# Nanobody mutations at a helical site on a DUF2218 protein

A lone tryptophan, set among histidines and basic side chains, marked one end of the binding site on the target, a DUF2218 domain-containing protein from Gammaproteobacteria.

Target sequence: MHESSAQIVTSSGQRLINRLCKHWAHKLEVDADQGRVVFDGGLCLMSADEDALRVQLQADDAERLELLKGVVASHLERMAGKEELEIRWQ

Starting nanobody (VHH) sequence: QVQLVESGGGLVQAGGSLRLSCAASGFTSDDGLDAWFRRAPGKEREFVAAILGFDDSAYYTDSVKGRFTISRDHAKNTVSLQMNSLRPEDTAVYYCARYQLVRTGGRLRFYLYWGQGTRVTVSA

Co-folded model of the target and the binder:
Amino acid sequence: MHESSAQIVTSSGQRLINRLCKHWAHKLEVDADQGRVVFDGGLCLMSADEDALRVQLQADDAERLELLKGVVASHLERMAGKEELEIRWQ
Amino acid sequence: QVQLVESGGGLVQAGGSLRLSCAASGFTSDDGLDAWFRRAPGKEREFVAAILGFDDSAYYTDSVKGRFTISRDHAKNTVSLQMNSLRPEDTAVYYCARYQLVRTGGRLRFYLYWGQGTRVTVSA
């Protein structure tokens, strides 16, 4: 199992989770209440508090993990609109 | 059915340049991306660069930043990797990959597709 995470400073975390889950709800397996999105050989888990959005990625291999980082980060940036997000994967 | 075919590999001296190309049989969806990976002798395949289907923004592994540029030609449906300032440690087989939504039966799923690879050798 390969994993990576990001903690993103934002007060819009729950809104971002909701928008992202809604975007993928008709395409992928999504549990919006748990901030959970299932990919082929991968998983994205999101949670938010007042000041941060936390994203955890799991993947079956290193290649899928790197691709998920790109997919998830780009969609979060698009959903954030004018707000700039600093996304650093650990 | 997605088919990816790499070209442009070869032998080049350190400090030189090569441009790799990946011809694809279809377009990358807005939710997906194309990427280059490489496998050096005796090592695992590693990520090099990716270009997003949504807006063509790009991401790179640290060791290639400033030297490699990934790009897409929408008219020809090709993804390219311009490799400048090549070093012997860039020697590898380079693979094109596509990660995107595909309809399978009644459901959409993300699939990871690979090309056959093209060999790049950088001599000292």
């Amino acid at each position: 199992m390969h994993e990576s995470s990001a903690q993103i400073v934002t007060s819009s975390g729950q809104r971002l989770i909701n928008r992202l889950c809604k975007h993928w709800a008709h395409k992928l397996e999504v549990d919006a209440d748990q901030g959970r999105v299932v990919f082929d050989g991968g998983l994205c888990l999101m949670s938010a508090d007042e000041d941060a959005l936390r994203v955890q990625l799991q993947a079956d291999d290193a290649e899928r993990l790197e691709l998920l980082k790109g997919v998830v980060a780009s969609h979060l940036e698009r959903m954030a609109g004018k707000e700039e997000l600093e996304i650093r994967w650990q | 059915q997605v088919q990816l075919v790499e070209s442009g590999g070869g032998l080049v001296q350190a400090g030189g340049s090569l441009r790799l190309s990946c011809a694809a049989s279809g377009f990358t969806s807005d939710d997906g991306l194309d990427a280059w990976f490489r496998r050096a002798p005796g090592k695992e395949r590693e990520f090099v660069a990716a270009i997003l289907g949504f807006d063509d923004s790009a991401y790179y592994t640290d060791s290639v930043k400033g030297r490699f540029t990934i790009s897409r030609d929408h008219a020809k449906n090709t993804v390219s990797l311009q490799m400048n300032s090549l070093r012997p440690e860039d020697t590898a087989v380079y693979y094109c990959a596509r990660y995107q939504l595909v309809r399978t039966g009644g459901r959409l799923r993300f699939y990871l597709y690979w090309g056959q690879g093209t060999r790049v050798t950088v001599s000292a």

All structures were predicted, and every outcome came from comparing computed interfaces rather than from measurement. Numbering is sequential along each chain, not by an antibody scheme.

That tryptophan, Trp24, formed a polar cluster with target His23, Lys27, His75 and Arg78, which met binder Asp31. Nearby, target Leu67, Gly70 and Val71 offered a nonpolar helix face. Each candidate was made from, and compared with, the best design so far, called the parent.

## 1. Y99F and Y111S

In the binder's CDR3, Tyr99 rested on target Leu67 and Val71, while Tyr111 grazed target Asp40. Predicted affinity increased, and both mutations were kept. Phe99 also reached target Leu68. Losing the hydroxyl may have suited this nonpolar patch, although Y111S could have contributed.

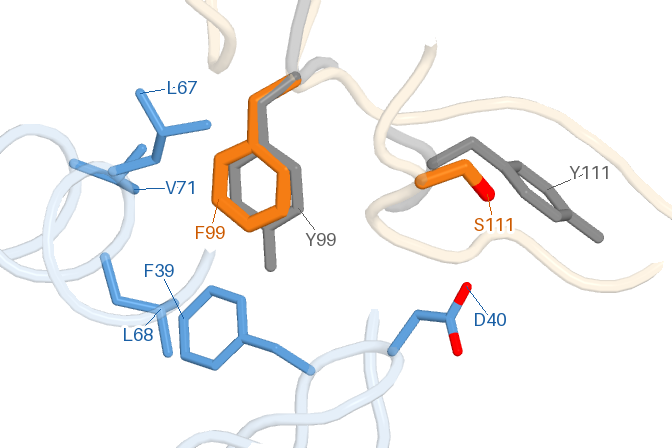
Y99F and Y111S, with old side chains gray and new ones orange, beside target Asp40, Leu67, Leu68 and Val71 in blue. Here and below, any dashes link polar atoms that lie close in one sampled model; only those that persist from model to model count as bonds in the text.

## 2. D55N and F99L

Binder Asp55, in CDR2, had no stable partner, and Phe99 lay against target Leu67, Leu68 and Val71. Predicted affinity was essentially unchanged, so the parent stayed. Asn55 remained unpaired, while Leu99 lost Val71 but kept both leucines, perhaps preserving enough hydrophobic contact.

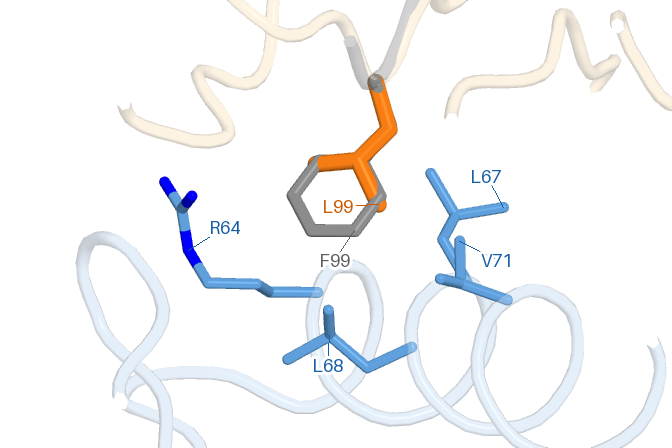
F99L with target Arg64, Leu67, Leu68 and Val71.

## 3. L52A and D55N

Binder Leu52, in CDR2, leaned on target Ser74, whereas Asp55 lacked a lasting contact. This candidate outperformed the parent in silico and replaced it. Ala52 only brushed Ser74, Asn55 found no partner, and binder Phe99 gained target Arg64. Less crowding near the helix was possible, but the contacts offered no clear explanation.

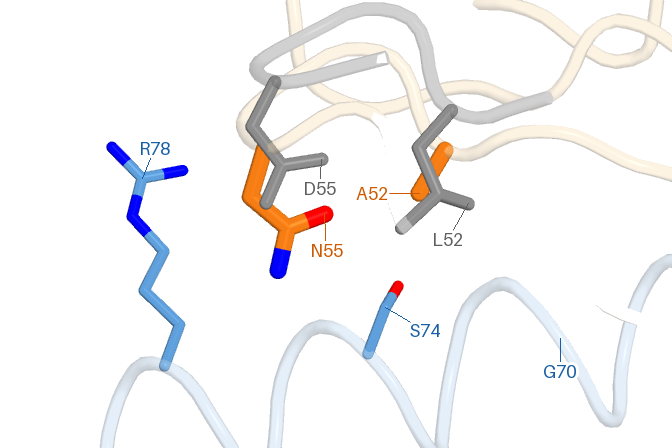
L52A and D55N with target Gly70, Ser74 and Arg78.

## 4. D30S and L33Y

In CDR1, binder Asp30 formed a salt bridge with target Arg78, and Leu33 covered target Leu67, Gly70 and Val71. Predicted affinity fell sharply, and the pair was dropped. Ser30 lost the bridge, while Tyr33 kept the packing and hydrogen-bonded to the Gly70 backbone. The lost charge, or a ring too bulky for this face, may have outweighed that bond.

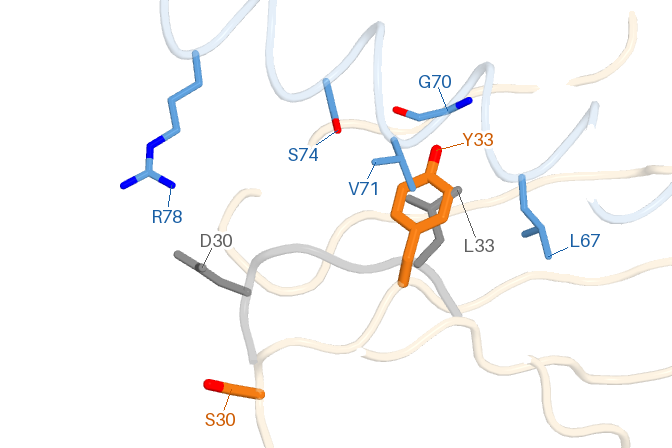
L33Y and D30S with target Leu67, Gly70, Val71 and Arg78.

## 5. L101T and F110R

In CDR3, binder Leu101 touched target Lys27. Binder Phe110 contacted target Leu28, Phe39 and Val71, and shared a backbone hydrogen bond with Asp40. The modelled interface deteriorated severely, and neither mutation was kept. Thr101 disengaged, Arg110 lost Leu28, and binder Asp31 lost its histidine bonds. Shortening one hydrophobic side chain and adding positive charge near Lys27 could both have hurt.

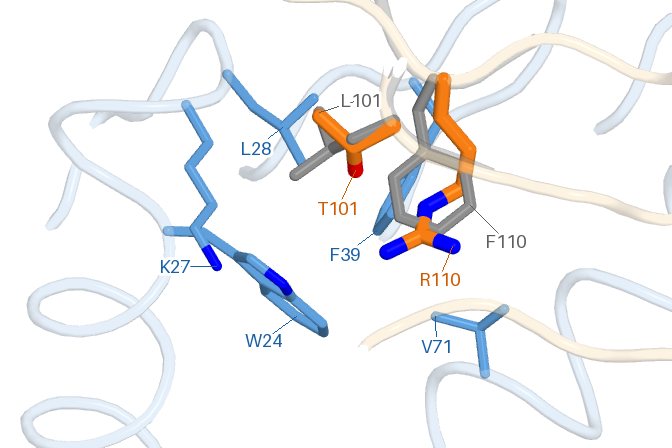
F110R and L101T with target Lys27, Leu28, Phe39 and Val71.

## 6. L33V and F99M

Binder Leu33 and Phe99 shared target Leu67 and Val71, with the ring also reaching target Phe39, Arg64 and Leu68. Predicted affinity decreased, leaving the parent in place. Val33 kept the leucine's partners, but Met99 lost Phe39 and binder Asp31 lost its bond to target His23. A shorter branch and a flexible chain may have filled the space less snugly.

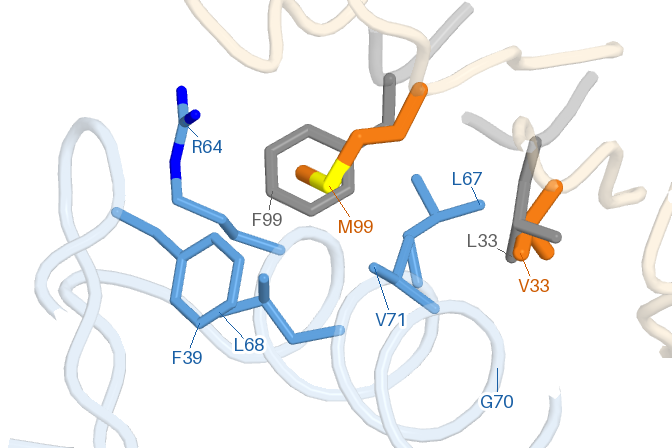
F99M and L33V with target Phe39, Leu67, Leu68 and Val71.

## 7. D30A and Y59I

Binder Asp30 paired with target Arg78, and Tyr59 in CDR2 skimmed target Gly70, Ser74 and Glu77. The candidate roughly matched the parent in silico and was not adopted. The salt bridge vanished, Ile59 settled on Gly70, and binder Asp31 gained a bond to target Trp24. The bridge therefore looked dispensable, pointing to L33Y as the likelier problem in candidate 4.

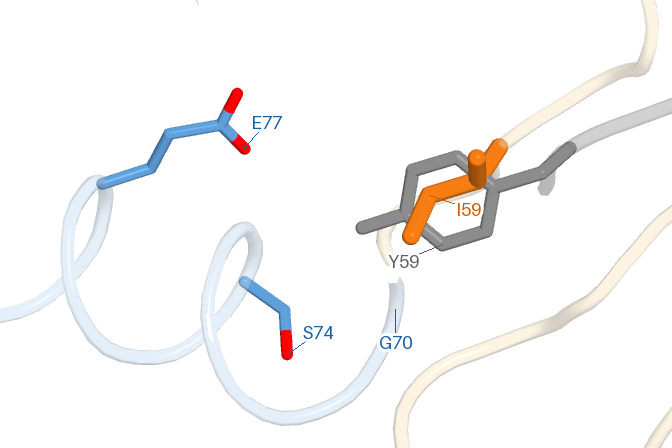
Y59I with target Gly70, Ser74 and Glu77.

## 8. D31W and F99L

Binder Asp31, in CDR1, hydrogen-bonded to target His23 and His75 and formed a salt bridge with Lys27. Binder Phe99 spanned the patch around target Leu67. A large fall in predicted affinity ruled the pair out. Trp31 lay against target His23, His75 and Arg78 without those polar bonds, and Leu99 retained only Leu67. Since F99L had been tolerated earlier, the missing carboxylate was the likelier cause.

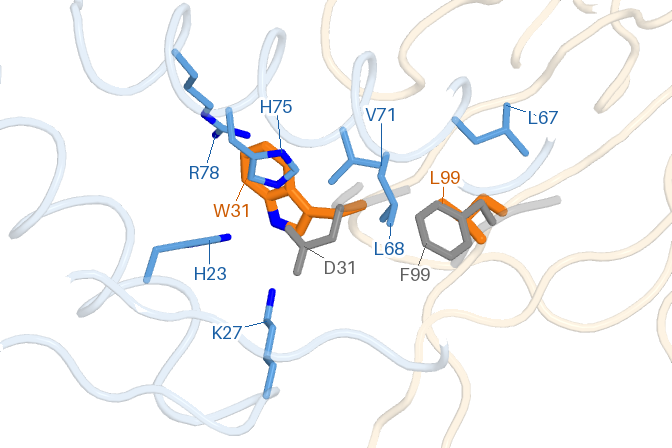
D31W and F99L with target His23, Lys27, Leu67, His75 and Arg78.

## 9. D31N and F110W

An amide replaced binder Asp31, the partner of target His23, Lys27 and His75, and an indole replaced binder Phe110, which met target Leu28, Phe39 and Val71. The candidate underperformed in silico and was discarded. Asn31 made only glancing contacts, while Trp110 kept the packing but lost the backbone bond to target Asp40. Asparagine resembles aspartate in size, suggesting that charge mattered here.

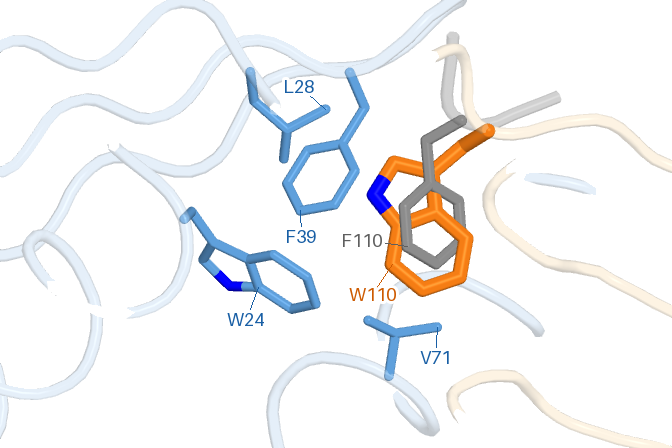
F110W with target Trp24, Leu28, Phe39 and Val71.

## 10. L33I and F110N

Binder Leu33 sat on target Leu67, Gly70 and Val71, and binder Phe110 on target Leu28, Phe39 and Val71. Predicted affinity held about level, and the parent remained. Ile33 preserved its contacts, whereas Asn110 merely grazed target Asp40. Binder Leu101 shifted from target Lys27 to Phe39, possibly compensating for the missing ring.

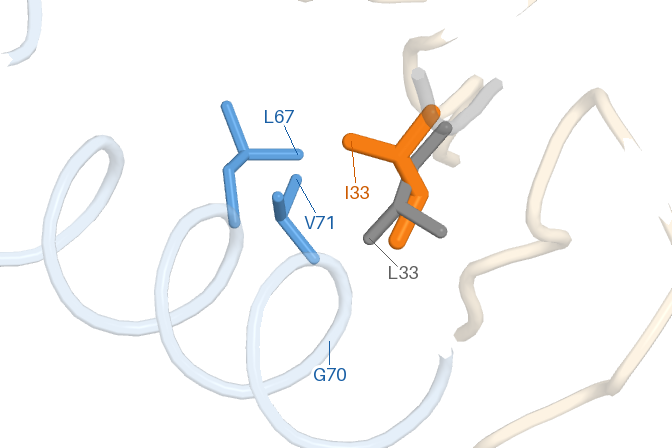
L33I with target Leu67, Gly70 and Val71.

## 11. F54I and F110W

Binder Phe54, in CDR2, contacted target Ser74 and Arg78, while Phe110 lay on target Leu28, Phe39 and Val71. The modelled interface improved, making this the parent. Ile54 added target His75 and bonded through its backbone to Arg78, while Trp110 kept Phe39 and Val71. Binder Asn55 now hydrogen-bonded to the Ser74 backbone, and binder Ser57 to target Glu77. CDR2 seemed better seated, though neither mutation was tested alone.

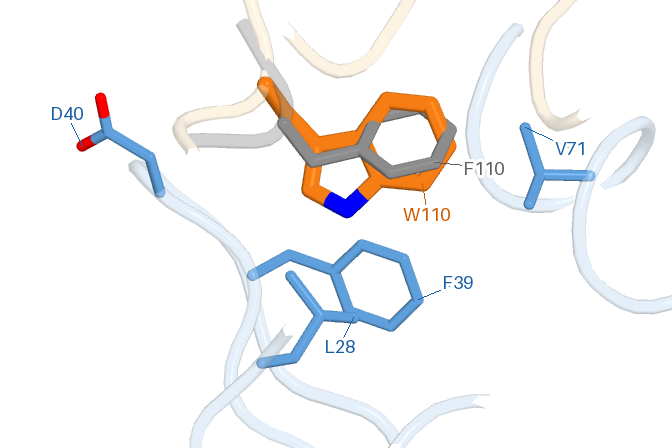
F110W with target Leu28, Phe39, Asp40 and Val71.

## 12. F99W and L108Y

Binder Phe99 touched target Leu67, Leu68 and Val71, and Leu108, also in CDR3, rested on target Lys27. Predicted affinity rose, and both mutations were carried forward. The new side chains kept the same partners, while binder Trp110 gained packing and a backbone hydrogen bond with target Asp40. Either larger residue may have filled the interface more fully.

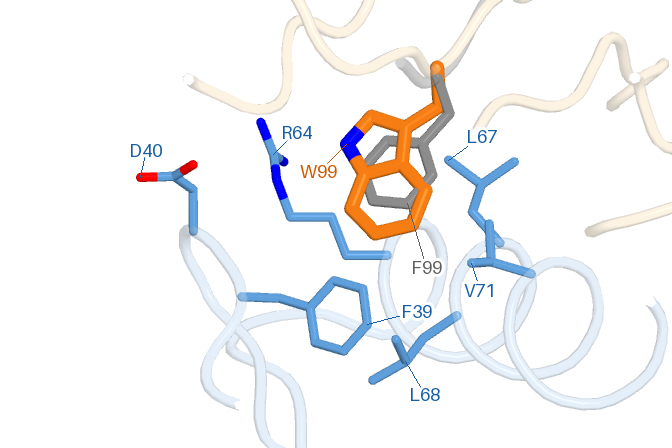
F99W with target Asp40, Leu67, Leu68 and Val71.

## 13. I54T and W99M

Binder Ile54 lay along target Ser74, His75 and Arg78, and binder Trp99 covered target Leu67, Leu68 and Val71. The parent was retained because predicted affinity decreased. Thr54 hydrogen-bonded to Arg78, but Met99 lost Val71. Reduced nonpolar bulk at either position was a plausible cause, although losing Val71 had been tolerated in candidate 2.

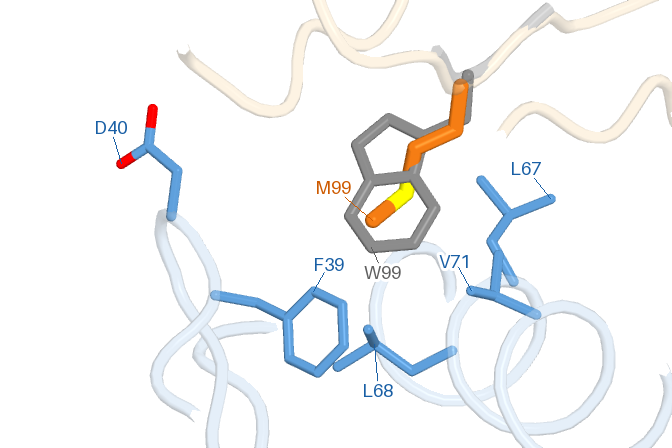
W99M with target Leu67, Leu68 and Val71.

## 14. L33Y and I54T

Binder Leu33 and Ile54 occupied one target helix, the former at Leu67, Gly70 and Val71, the latter at Ser74, His75 and Arg78. The candidate underperformed badly in silico and was set aside. Tyr33 kept its partners, but Thr54 nearly detached, binder Asp31 lost its histidine bonds, and binder Asn55 released Ser74. The tyrosine may have pushed neighbouring loops off the helix.

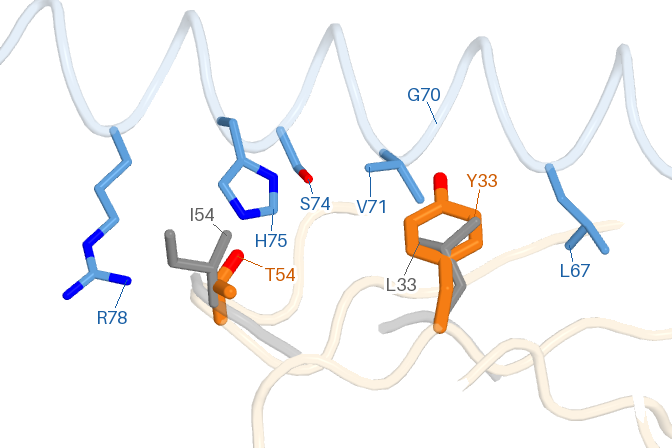
L33Y and I54T with target Gly70, Val71, Ser74 and His75.

## 15. D31F and Y59I

Binder Asp31 engaged target His23, Trp24, Lys27 and His75. Binder Tyr59 by now covered target Gly70, Ala73 and Ser74, hydrogen-bonding to Glu77 and the Ser74 backbone. Predicted affinity fell steeply, so the parent stood. Phe31 touched only His23, and Ile59 scarcely reached Gly70. Both mutations removed polar bonds and probably shared the cost.

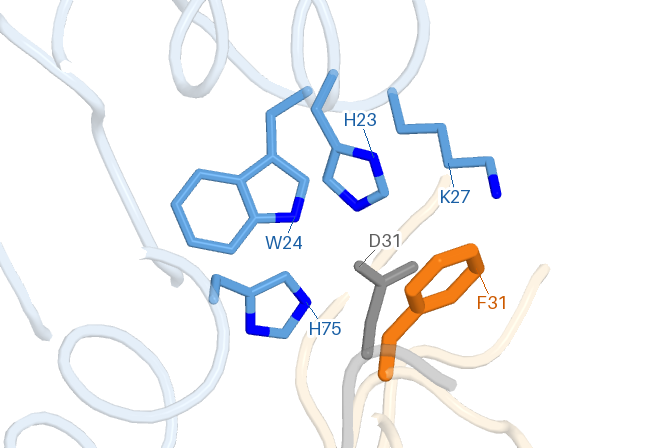
D31F with target His23, Trp24, Lys27 and His75.

## 16. A52H and S57Y

Binder Ala52 lightly touched target Ser74, and binder Ser57 hydrogen-bonded to target Glu77. The modelled interface deteriorated, and both mutations were dropped. His52 reached target Val71, Ser74 and His75, and Tyr57 lay on target Ala73, Ser74 and Glu77. However, binder Asp31 lost its bonds to target His23, Lys27 and His75, suggesting that added bulk displaced more valuable interactions.

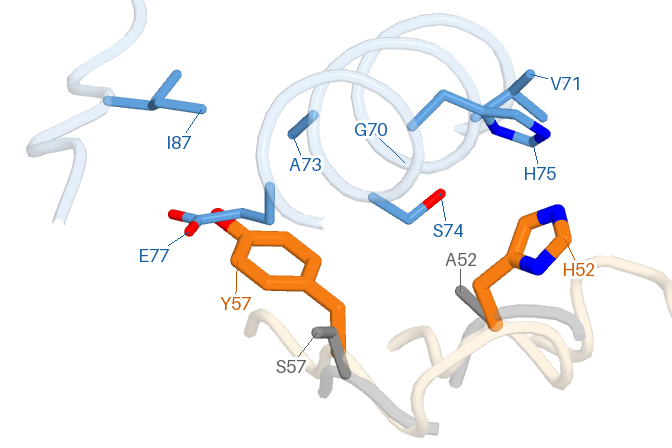
S57Y and A52H with target Val71, Ala73, Ser74, His75 and Glu77.

## 17. N55Y and L101D

Binder Asn55 bonded to the backbone of target Ser74, while binder Leu101 nestled against target Lys27 and Leu28. Predicted affinity decreased greatly, and the parent was kept. Tyr55 traded the bond for contact with target Arg78, and neighbouring CDR2 contacts loosened. Asp101 hardly touched Lys27 despite the opposite charge, suggesting that this spot suited nonpolar packing better, though either mutation could have caused the loss.

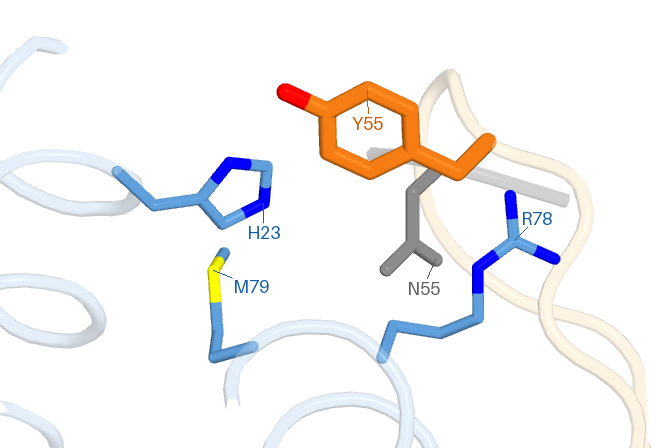
N55Y with target His23, Arg78 and Met79, the old binder superimposed on the new pose.

## The final design

Candidate 12 was the best overall, carrying L52A, F54I, D55N, Y99W, L108Y, F110W and Y111S relative to the start. Its predicted affinity was far higher than the starting nanobody's, and its interface was modelled with confidence.

Final sequence: QVQLVESGGGLVQAGGSLRLSCAASGFTSDDGLDAWFRRAPGKEREFVAAIAGINDSAYYTDSVKGRFTISRDHAKNTVSLQMNSLRPEDTAVYYCARWQLVRTGGRYRWSLYWGQGTRVTVSA

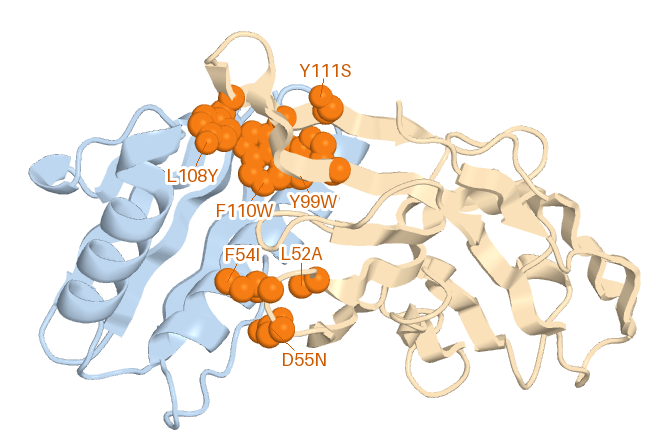
The final complex, with the target pale blue, the binder pale orange and side chains that differ from the start as orange spheres.

## What this target wanted from a binder

The predictions favored aspartate at binder position 31, facing target His23, Trp24, Lys27 and His75. Every candidate that replaced it underperformed, though each carried a second mutation.

On the nonpolar helix face, they favored leucine or isoleucine at binder position 33 and a large hydrophobic residue at 99, with tryptophan in the best design. Binder Leu101, Tyr108 and Trp110 covered the patch around target Lys27 and Phe39, although a ring at 110 was not indispensable. Framework Phe37, Arg45, Phe47 and Trp114 met target Glu63, Glu66 and Leu67 but were never varied.

In CDR2, the preferred combination was a small Ala52, an aliphatic Ile54, and hydrogen-bonding side chains at 55, 57 and 59 facing target Ser74 and Glu77.

Within the limits of paired mutations, the predictions argued against tyrosine at binder position 33, methionine at 99, small polar residues at 101, and added CDR2 bulk that gained packing at the expense of polar bonds.